The target was a putative acetyltransferase from Bacillales, possibly a single domain of the full protein.

Target sequence: MKLEIFQPTIEQKHVFQNLMELYQYDFSEFESEDVDENGLFGYKYLDYYWTIPTHFPFLIKVDGNLAGFALVREIASEDSSCSSYLKICEFFIMKKYRKEGIGKQAAFHIFDLFQGVWEVAELETNLPAQKFWRKTISEYTNNEFVEIQRDHWPGPIQRFVTTESLPIQSLALLP

The starting binder was a nanobody (VHH): DVQLVESGGGLVQPGGSLRLSCAASESIFRGQMMAWYRQGPGEQRELVAVIAGTGITNYADSVKGRFTISRDNAKNMVYLLMSNLRPEDTAVYYCNRLSGDPWGQGTQVTVSS

A model of the two together, with the target as the first chain:
């Protein structure tokens, strides 16, 4: 199995738009979003991923075939002790590829692309995602992550570091 | 004491090139995504380019294809190679990690015919 993760060009943005529709359909059982008059969910933040330097789009290929995408942001922290953290905003693997550990391997590759504090958040109602991310992050960090809550997010958040600079106890104190 | 030192700015004609350098203290640089910002007269500071410790880069739309950010992790250095400069690139350029504070003095780039 050959896994490729790369930043798309502007000419590949339409590929991303099409995959986003499949993702939005797949995700719709956990969110109450309706399609527009053209039958499209859309994604209003998509343009930011080609214009704002802290917004990173990635395409995922398996054996040369499009298999999914990831949207990653680096978010500036308001806490002076932590300058920023990385967030997986969206993560999608085509159903064909989900049962072979490919999602885990893709997540590991994404985590390897950046050094810093990571946060992954799941919807309270999306129990499969919660199980997937807990298992994936536990394997990636050798159980060195914490779970946190935020006022504006009702589900769990896993926080971990991909550098050796922060001990696990200090992650629980970050905002 | 001084944690960020930008250099390499100057006066250049449209279409010209400049290479900016940034020396950062290890406490700011180590393990951090580094960035170049710029601030034109009367404008807010804007993010121009970012580079992760692993070498992943990204750019503002206004500079894509013209600017190249790079880093030397052994020397705690960040660079910005600016090509095909335009008058609208005139600004004070700053390097930093993404959260800001503290800031260096910056380096002035002036593009004029």
């Amino acid at each position: 199995m050959k896994l490729e993760i790369f930043q798309p060009t502007i000419e590949q943005k339409h590929v991303f738009q099409n995959l986003m529709e499949l993702y939005q359909y797949d995700f719709s059982e956990f969110e109450s979003e309706d399609v527009d008059e053209n039958g499209l969910f859309g994604y209003k933040y998509l343009d930011y991923y080609w214009t704002i330097p802290t917004h990173f789009p990635f395409l995922i290929k398996v054996d040369g075939n499009l298999a999914g995408f990831a949207l990653v942001r680096e978010i500036a922290s308001e806490d002076s002790s932590c300058s920023s953290y990385l967030k997986i905003c969206e993560f999608f693997i085509m159903k064909k590829y989900r049962k072979e550990g490919i999602g885990k391997q893709a997540a590991f590759h994404i985590f390897d692309l950046f050094q810093g504090v990571w946060e992954v958040a799941e919807l309270e109602t999306n129990l499969p995602a919660q199980k997937f991310w807990r298992k994936t992050i536990s394997e990636y960090t050798n159980n060195e992550f914490v779970e946190i809550q935020r006022d504006h997010w009702p589900g769990p958040i896993q926080r971990f570091v991909t550098t050796e600079s922060l001990p696990i106890q200090s992650l629980a104190l970050l905002p | 004491d001084v944690q960020l030192v930008e250099s390499g700015g100057g006066l250049v004609q449209p279409g010209g090139s400049l290479r900016l350098s940034c020396a950062a203290s290890e406490s700011i640089f180590r393990g951090q995504m580094m960035a170049w910002y710029r601030q034109g007269p009367g404008e807010q500071r804007e993010l121009v380019a970012v580079i992760a410790g692993t070498g992943i880069t990204n750019y503002a739309d206004s500079v894509k294809g013209r600017f190249t950010i790079s880093r030397d992790n052994a020397k705690n250095m960040v660079y910005l190679l600016m090509s095909n400069l335009r008058p609208e690139d005139t600004a004070v350029y700053y390097c930093n990690r993404l959260s800001g504070d503290p800031w260096g003095q910056g380096t002035q780039v002036t593009v004029s015919s």

Residues are numbered sequentially along each chain, not by an antibody scheme. The target site comprised mainly Trp50 to Phe56, strand residues Glu74 to Ala76 and Ser84, a helix end and loop from Asp112 to Gln115, and loop residues Gln7 and Thr163 to Ser165. All structures and outcomes were computed predictions, untested by experiment. Each variant made one binder substitution in the reference, the best design at that point.

## Variant 1: Thr54→Ala

For the Thr54→Ala variant, binding was expected to be weaker than the reference's. In CDR2, the binder's threonine had hydrogen-bonded to the backbone of target Leu113 and packed against Leu113 and Gln115. Alanine, which lacks the hydroxyl, instead met target Pro53 in a different pose.

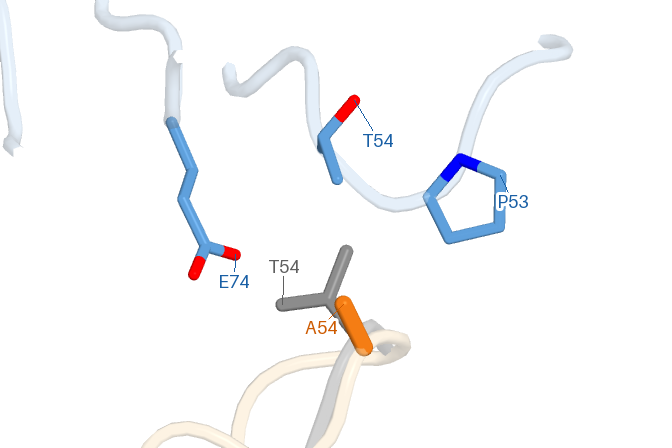
Binder Thr54→Ala (old side chain gray and overlaid on the new pose, new side chain orange) with target Pro53, Thr54 and Glu74 (blue). In every panel, a dashed line is a polar contact in that particular model; the discussion ignores those that don't recur across predictions.

## Variant 2: Ile56→Phe

With Ile56→Phe in place, the nanobody was predicted to bind far worse. The CDR2 isoleucine had nestled against target Phe56, Leu113 and Phe114, whereas the variant could not be placed reliably. Hydrophobicity was retained, suggesting that the ring's size or shape was at fault.

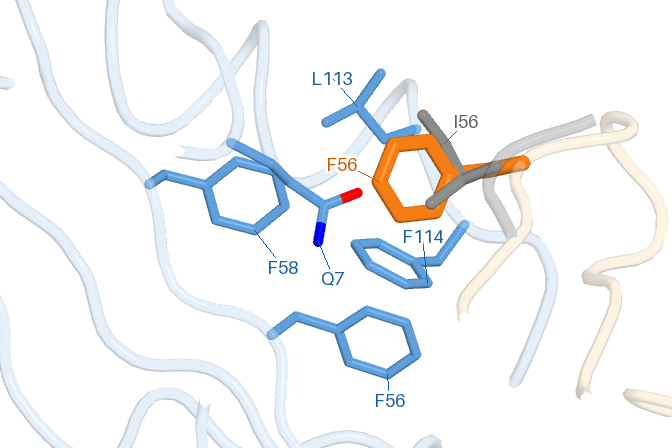
Binder Ile56→Phe with target Phe56, Leu113 and Phe114.

## Variant 3: Met33→Ile

When Met33→Ile was applied, modelled binding weakened sharply. This CDR1 methionine had lain against target Phe56, Glu74 and Phe114. Isoleucine yielded no dependable pose, perhaps because its branched chain could not follow the same path.

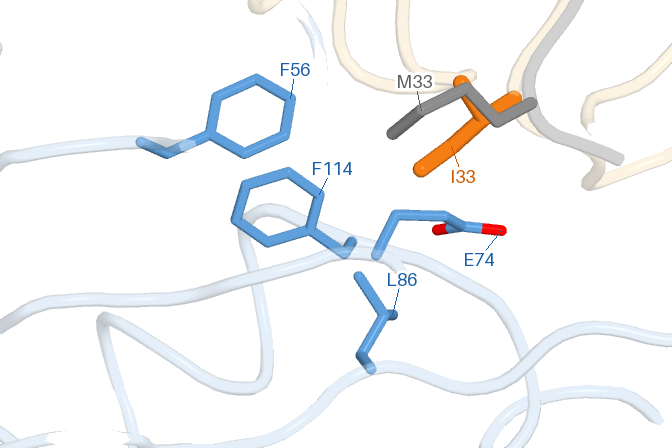
Binder Met33→Ile with target Phe56, Glu74 and Phe114.

## Variant 4: Ser99→Gly

Under Ser99→Gly, interaction was predicted to be disfavoured. The CDR3 serine had only grazed target Ser77 and Ser83, and glycine brushed target Phe6 in an altered pose. Such marginal contacts did not explain the loss, although added loop flexibility may have contributed.

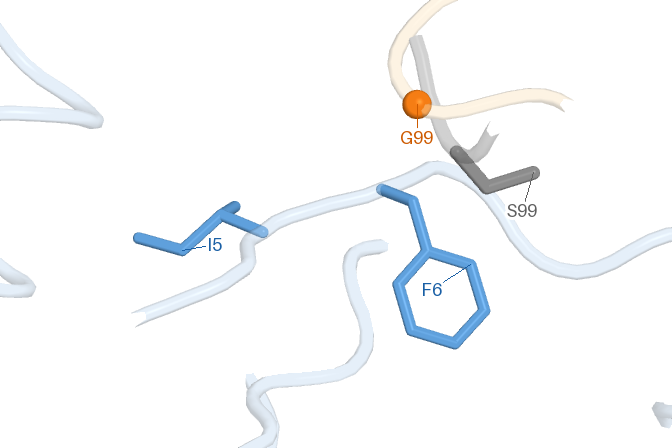
Binder Ser99→Gly with target Ile5 and Phe6.

## Variant 5: Asn58→Tyr

For Asn58→Tyr, expected binding was far weaker than the reference's. The CDR2 asparagine had hydrogen-bonded to the target backbone at Pro53 and His55 while resting on Pro53 and Phe56. No credible pose emerged, possibly because tyrosine could not reproduce the small amide's bonding geometry.

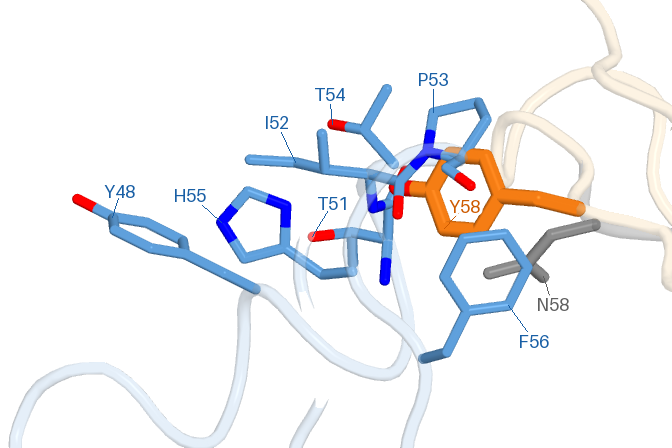
Binder Asn58→Tyr overlaid on the reference pose, with target Pro53, His55 and Phe56.

## Variant 6: Thr54→Glu

Carrying Thr54→Glu, the nanobody was predicted to bind worse. The pose shifted, and glutamate found no lasting partner to replace threonine's contacts with target Leu113 and Gln115. A long, charged chain seemed a poor substitute for a compact hydrogen-bond donor.

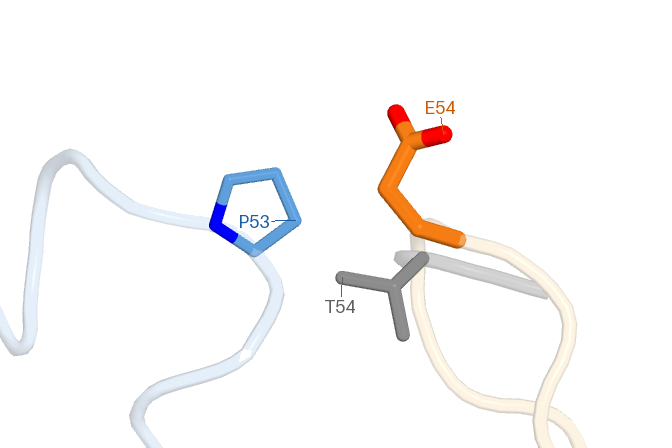
Binder Thr54→Glu with target Pro53.

## Variant 7: Gly31→Glu

When Gly31→Glu was introduced, computed binding weakened. The CDR1 glycine had lightly touched target Gln115, while glutamate lay against target Thr51 in another pose. The long side chain may have fitted the original arrangement poorly, but the contacts left the cause open.

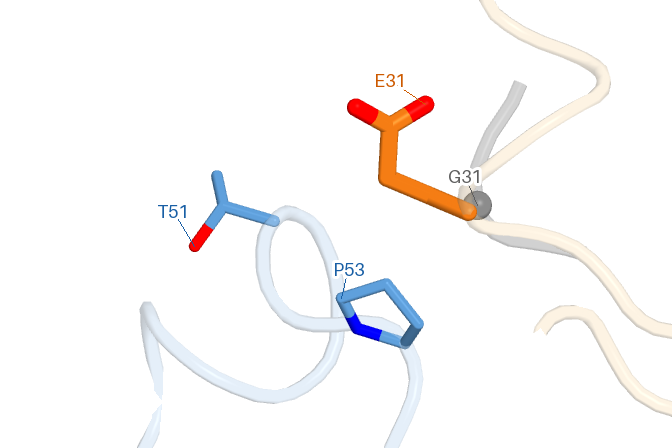
Binder Gly31→Glu with target Thr51 and Pro53.

## Variant 8: Asn58→Val

Under Asn58→Val, the modelled interaction was strongly disfavoured, and the binder's placement became uncertain. Valine is near asparagine in size, but its side chain cannot hydrogen-bond to the backbone of target Pro53 and His55. Together with the tyrosine result, this suggested a need for the amide itself.

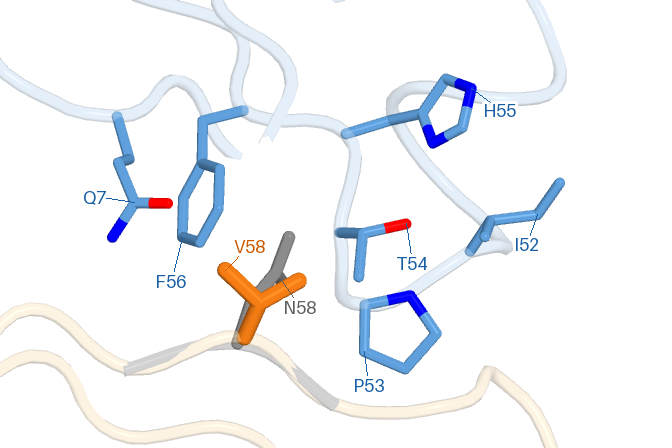
Binder Asn58→Val overlaid on the reference pose, with target Pro53, His55 and Phe56.

## Variant 9: Ile56→Asp

The Ile56→Asp variant was expected to bind much more weakly than the reference. It had no reliable pose, and burying a carboxylate among target Phe56, Leu113 and Phe114 would probably be costly. Since phenylalanine had also fared badly, both shape and nonpolar character appeared to matter.

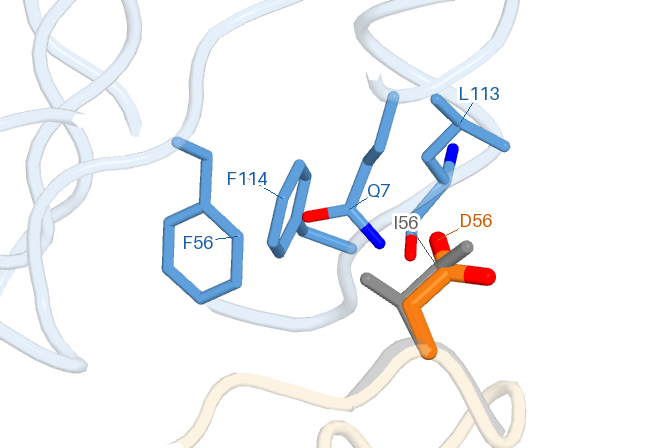
Binder Ile56→Asp overlaid on the reference pose, with target Phe56, Leu113 and Phe114.

## Variant 10: Val50→Glu

With Val50→Glu in place, predicted binding was far worse. Valine, in CDR2, had covered target Pro53 and Phe56, rings that offer little compensation for stripping water from a charge. This may explain why no convincing complex was obtained.

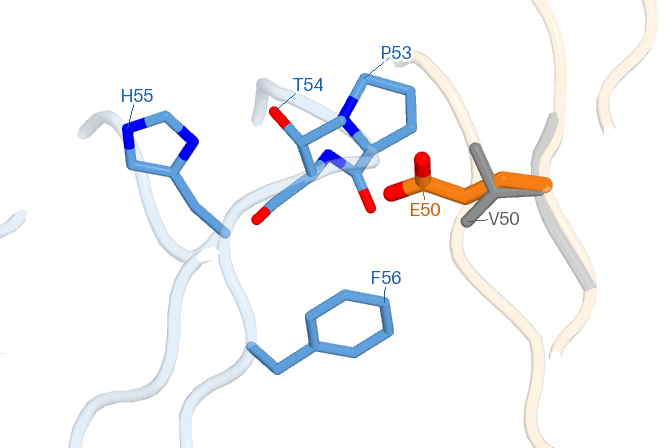
Binder Val50→Glu overlaid on the reference pose, with target Pro53 and Phe56.

## Variant 11: Met33→Tyr

Applying Met33→Tyr greatly weakened modelled binding. Like isoleucine, tyrosine left the pose unresolved. The space between target Phe56, Glu74 and Phe114 apparently suited slender, flexible methionine better than a branch or a ring.

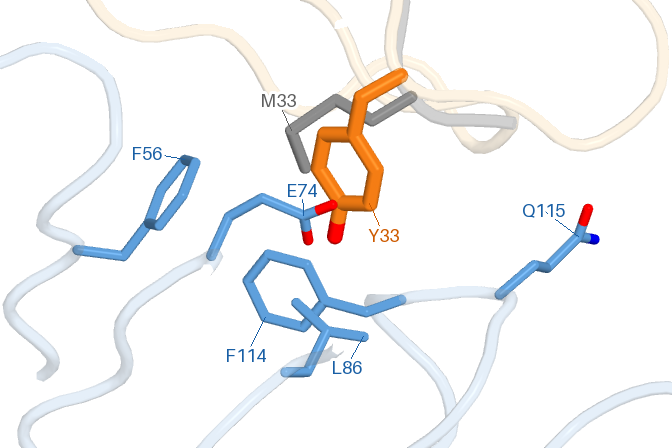
Binder Met33→Tyr with target Phe56, Glu74 and Phe114.

## Variant 12: Ala52→Asp

Under Ala52→Asp, interaction was computed to be heavily disfavoured. The CDR2 alanine had only skimmed target Leu113 and Phe114, yet the variant had no trustworthy pose. A larger, charged group was probably hard to accommodate beside these hydrophobic residues.

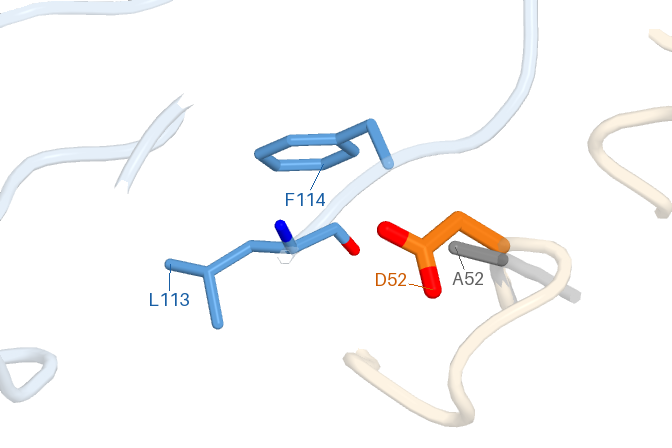
Binder Ala52→Asp overlaid on the reference pose, with target Leu113 and Phe114.

## Variant 13: Thr54→Met

For Thr54→Met, expected binding fell far below the reference's, with no well-defined pose. Methionine lacks the hydroxyl that presumably bonded to the backbone of target Leu113, and its length may have crowded neighbouring Gln115.

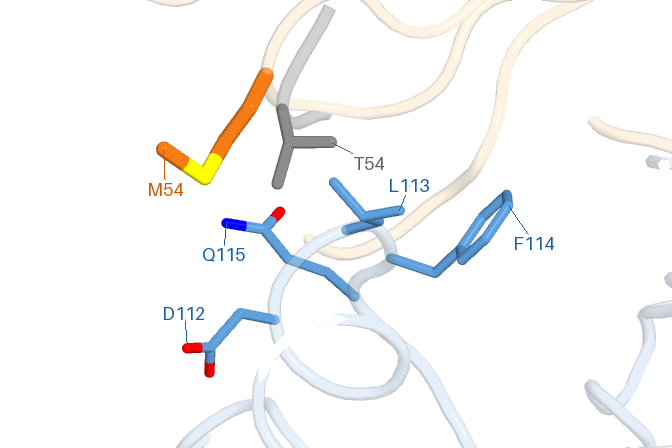
Binder Thr54→Met overlaid on the reference pose, with target Leu113 and Gln115.

## Variant 14: Val50→Trp

With Val50→Trp, the nanobody was predicted to bind much worse and could not be positioned with confidence. Although largely nonpolar, the indole probably overfilled the space that valine had occupied against target Pro53 and Phe56.

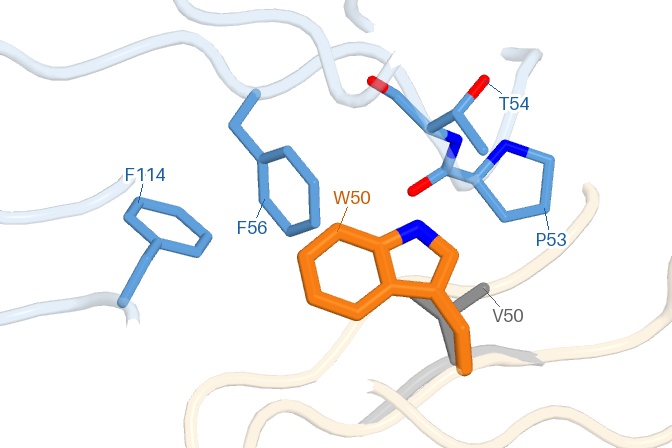
Binder Val50→Trp overlaid on the reference pose, with target Pro53 and Phe56.

## Variant 15: Thr54→Phe

When Thr54→Phe was applied, computed binding dropped steeply. No clear arrangement replaced threonine's contacts with target Leu113 and Gln115. Smaller, charged and bulky replacements had now all lost ground, suggesting that compactness and hydrogen bonding were needed together.

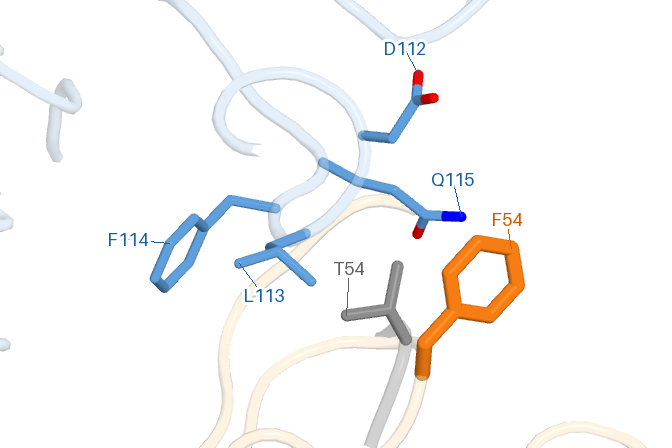
Binder Thr54→Phe overlaid on the reference pose, with target Leu113 and Gln115.

## Variant 16: Val50→Leu

Under Val50→Leu, predicted binding strength was essentially unaffected. However, the pose changed, with leucine meeting target Leu113 and Leu166 instead of Pro53 and Phe56, so the tie did not show that it fitted valine's niche. The starting design remained the reference.

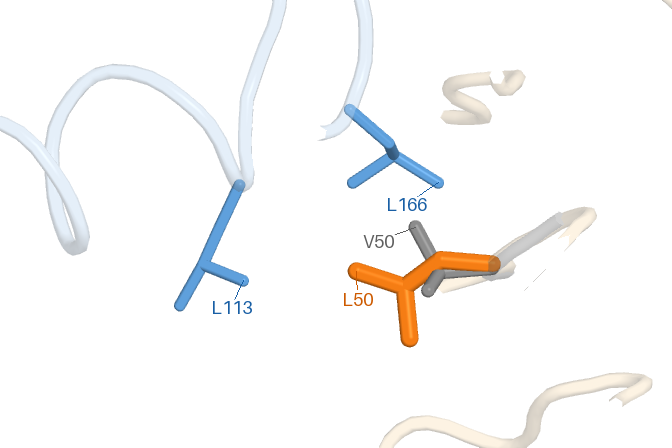
Binder Val50→Leu with target Leu113 and Leu166.

## Variant 17: Ser99→Tyr

For Ser99→Tyr, binding was expected to be far stronger than the reference's. Where serine had scarcely reached target Ser77 and Ser83, tyrosine lay across Ile75, Ala76, Ser83 and Ser84. The backbone of binder Leu98 also gained a hydrogen bond to target Ser83. The ring probably helped by covering surface beyond the reach of serine or glycine. This variant became the reference.

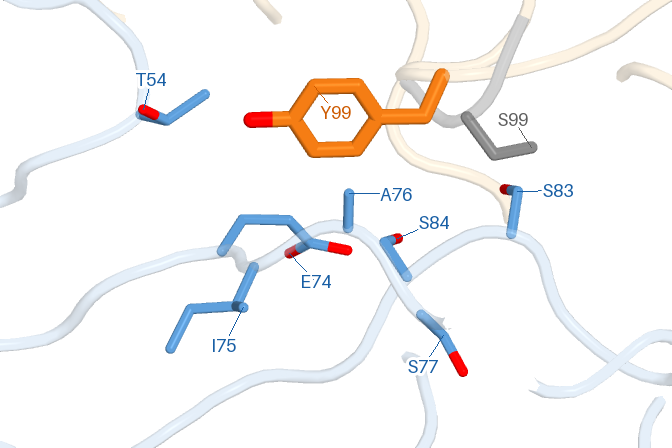
Binder Ser99→Tyr with target Ile75, Ala76, Ser83 and Ser84.

## Variant 18: Gly31→Asp

With Gly31→Asp added, the nanobody was predicted to bind better, and the substitution was kept. Glycine's glancing contact with target Gln115 gave way to packing against Gln115 and Thr163 and a hydrogen bond to Thr163. Aspartate's shorter reach may have suited this polar patch better than glutamate's, although glutamate had been tried without binder Tyr99.

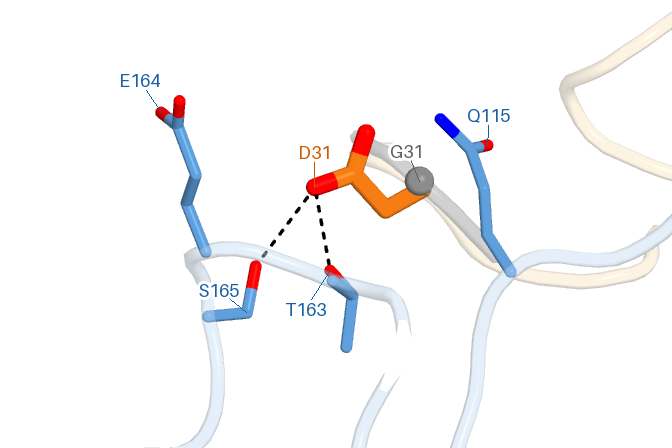
Binder Gly31→Asp with target Gln115 and Thr163.

## What the target asked of a binder

The best design combined Ser99→Tyr and Gly31→Asp, and was predicted to bind far better than the starting nanobody, through a confidently modelled interface.

Final sequence: DVQLVESGGGLVQPGGSLRLSCAASESIFRDQMMAWYRQGPGEQRELVAVIAGTGITNYADSVKGRFTISRDNAKNMVYLLMSNLRPEDTAVYYCNRLYGDPWGQGTQVTVSS

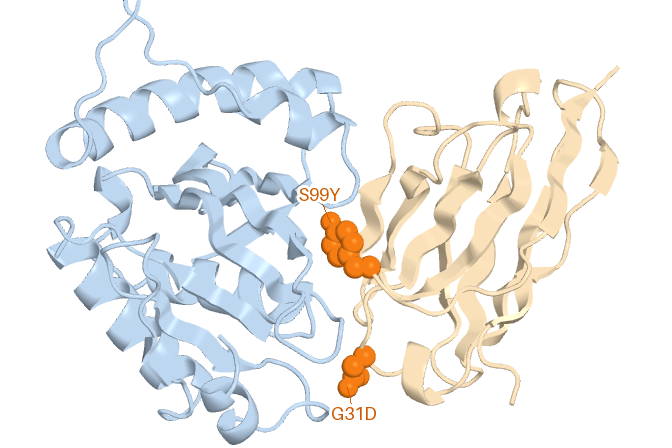
The final complex, with the target pale blue, the binder pale orange and the substituted side chains as orange spheres.

The predictions favoured a closely fitted nonpolar core over target Pro53, Phe56, Leu113 and Phe114. On the binder, this meant flexible Met33, aliphatic Ile56, small Ala52 and a modest aliphatic residue at position 50. They also favoured short polar side chains, binder Thr54 and Asn58, hydrogen-bonded to the target backbone. Binder framework residues Leu47, Ala60, Asp61 and Lys64 made further contacts but were not varied.

The predicted gains came at positions that had made little contact: an aromatic ring at binder position 99, over target Ile75, Ala76 and Ser84, and a short hydrogen-bond acceptor at position 31, beside target Thr163. The predictions argued against acidic or aromatic substitutions in the core, branching at binder position 33, glycine at 99, and loss of the hydrogen bonds from 54 and 58.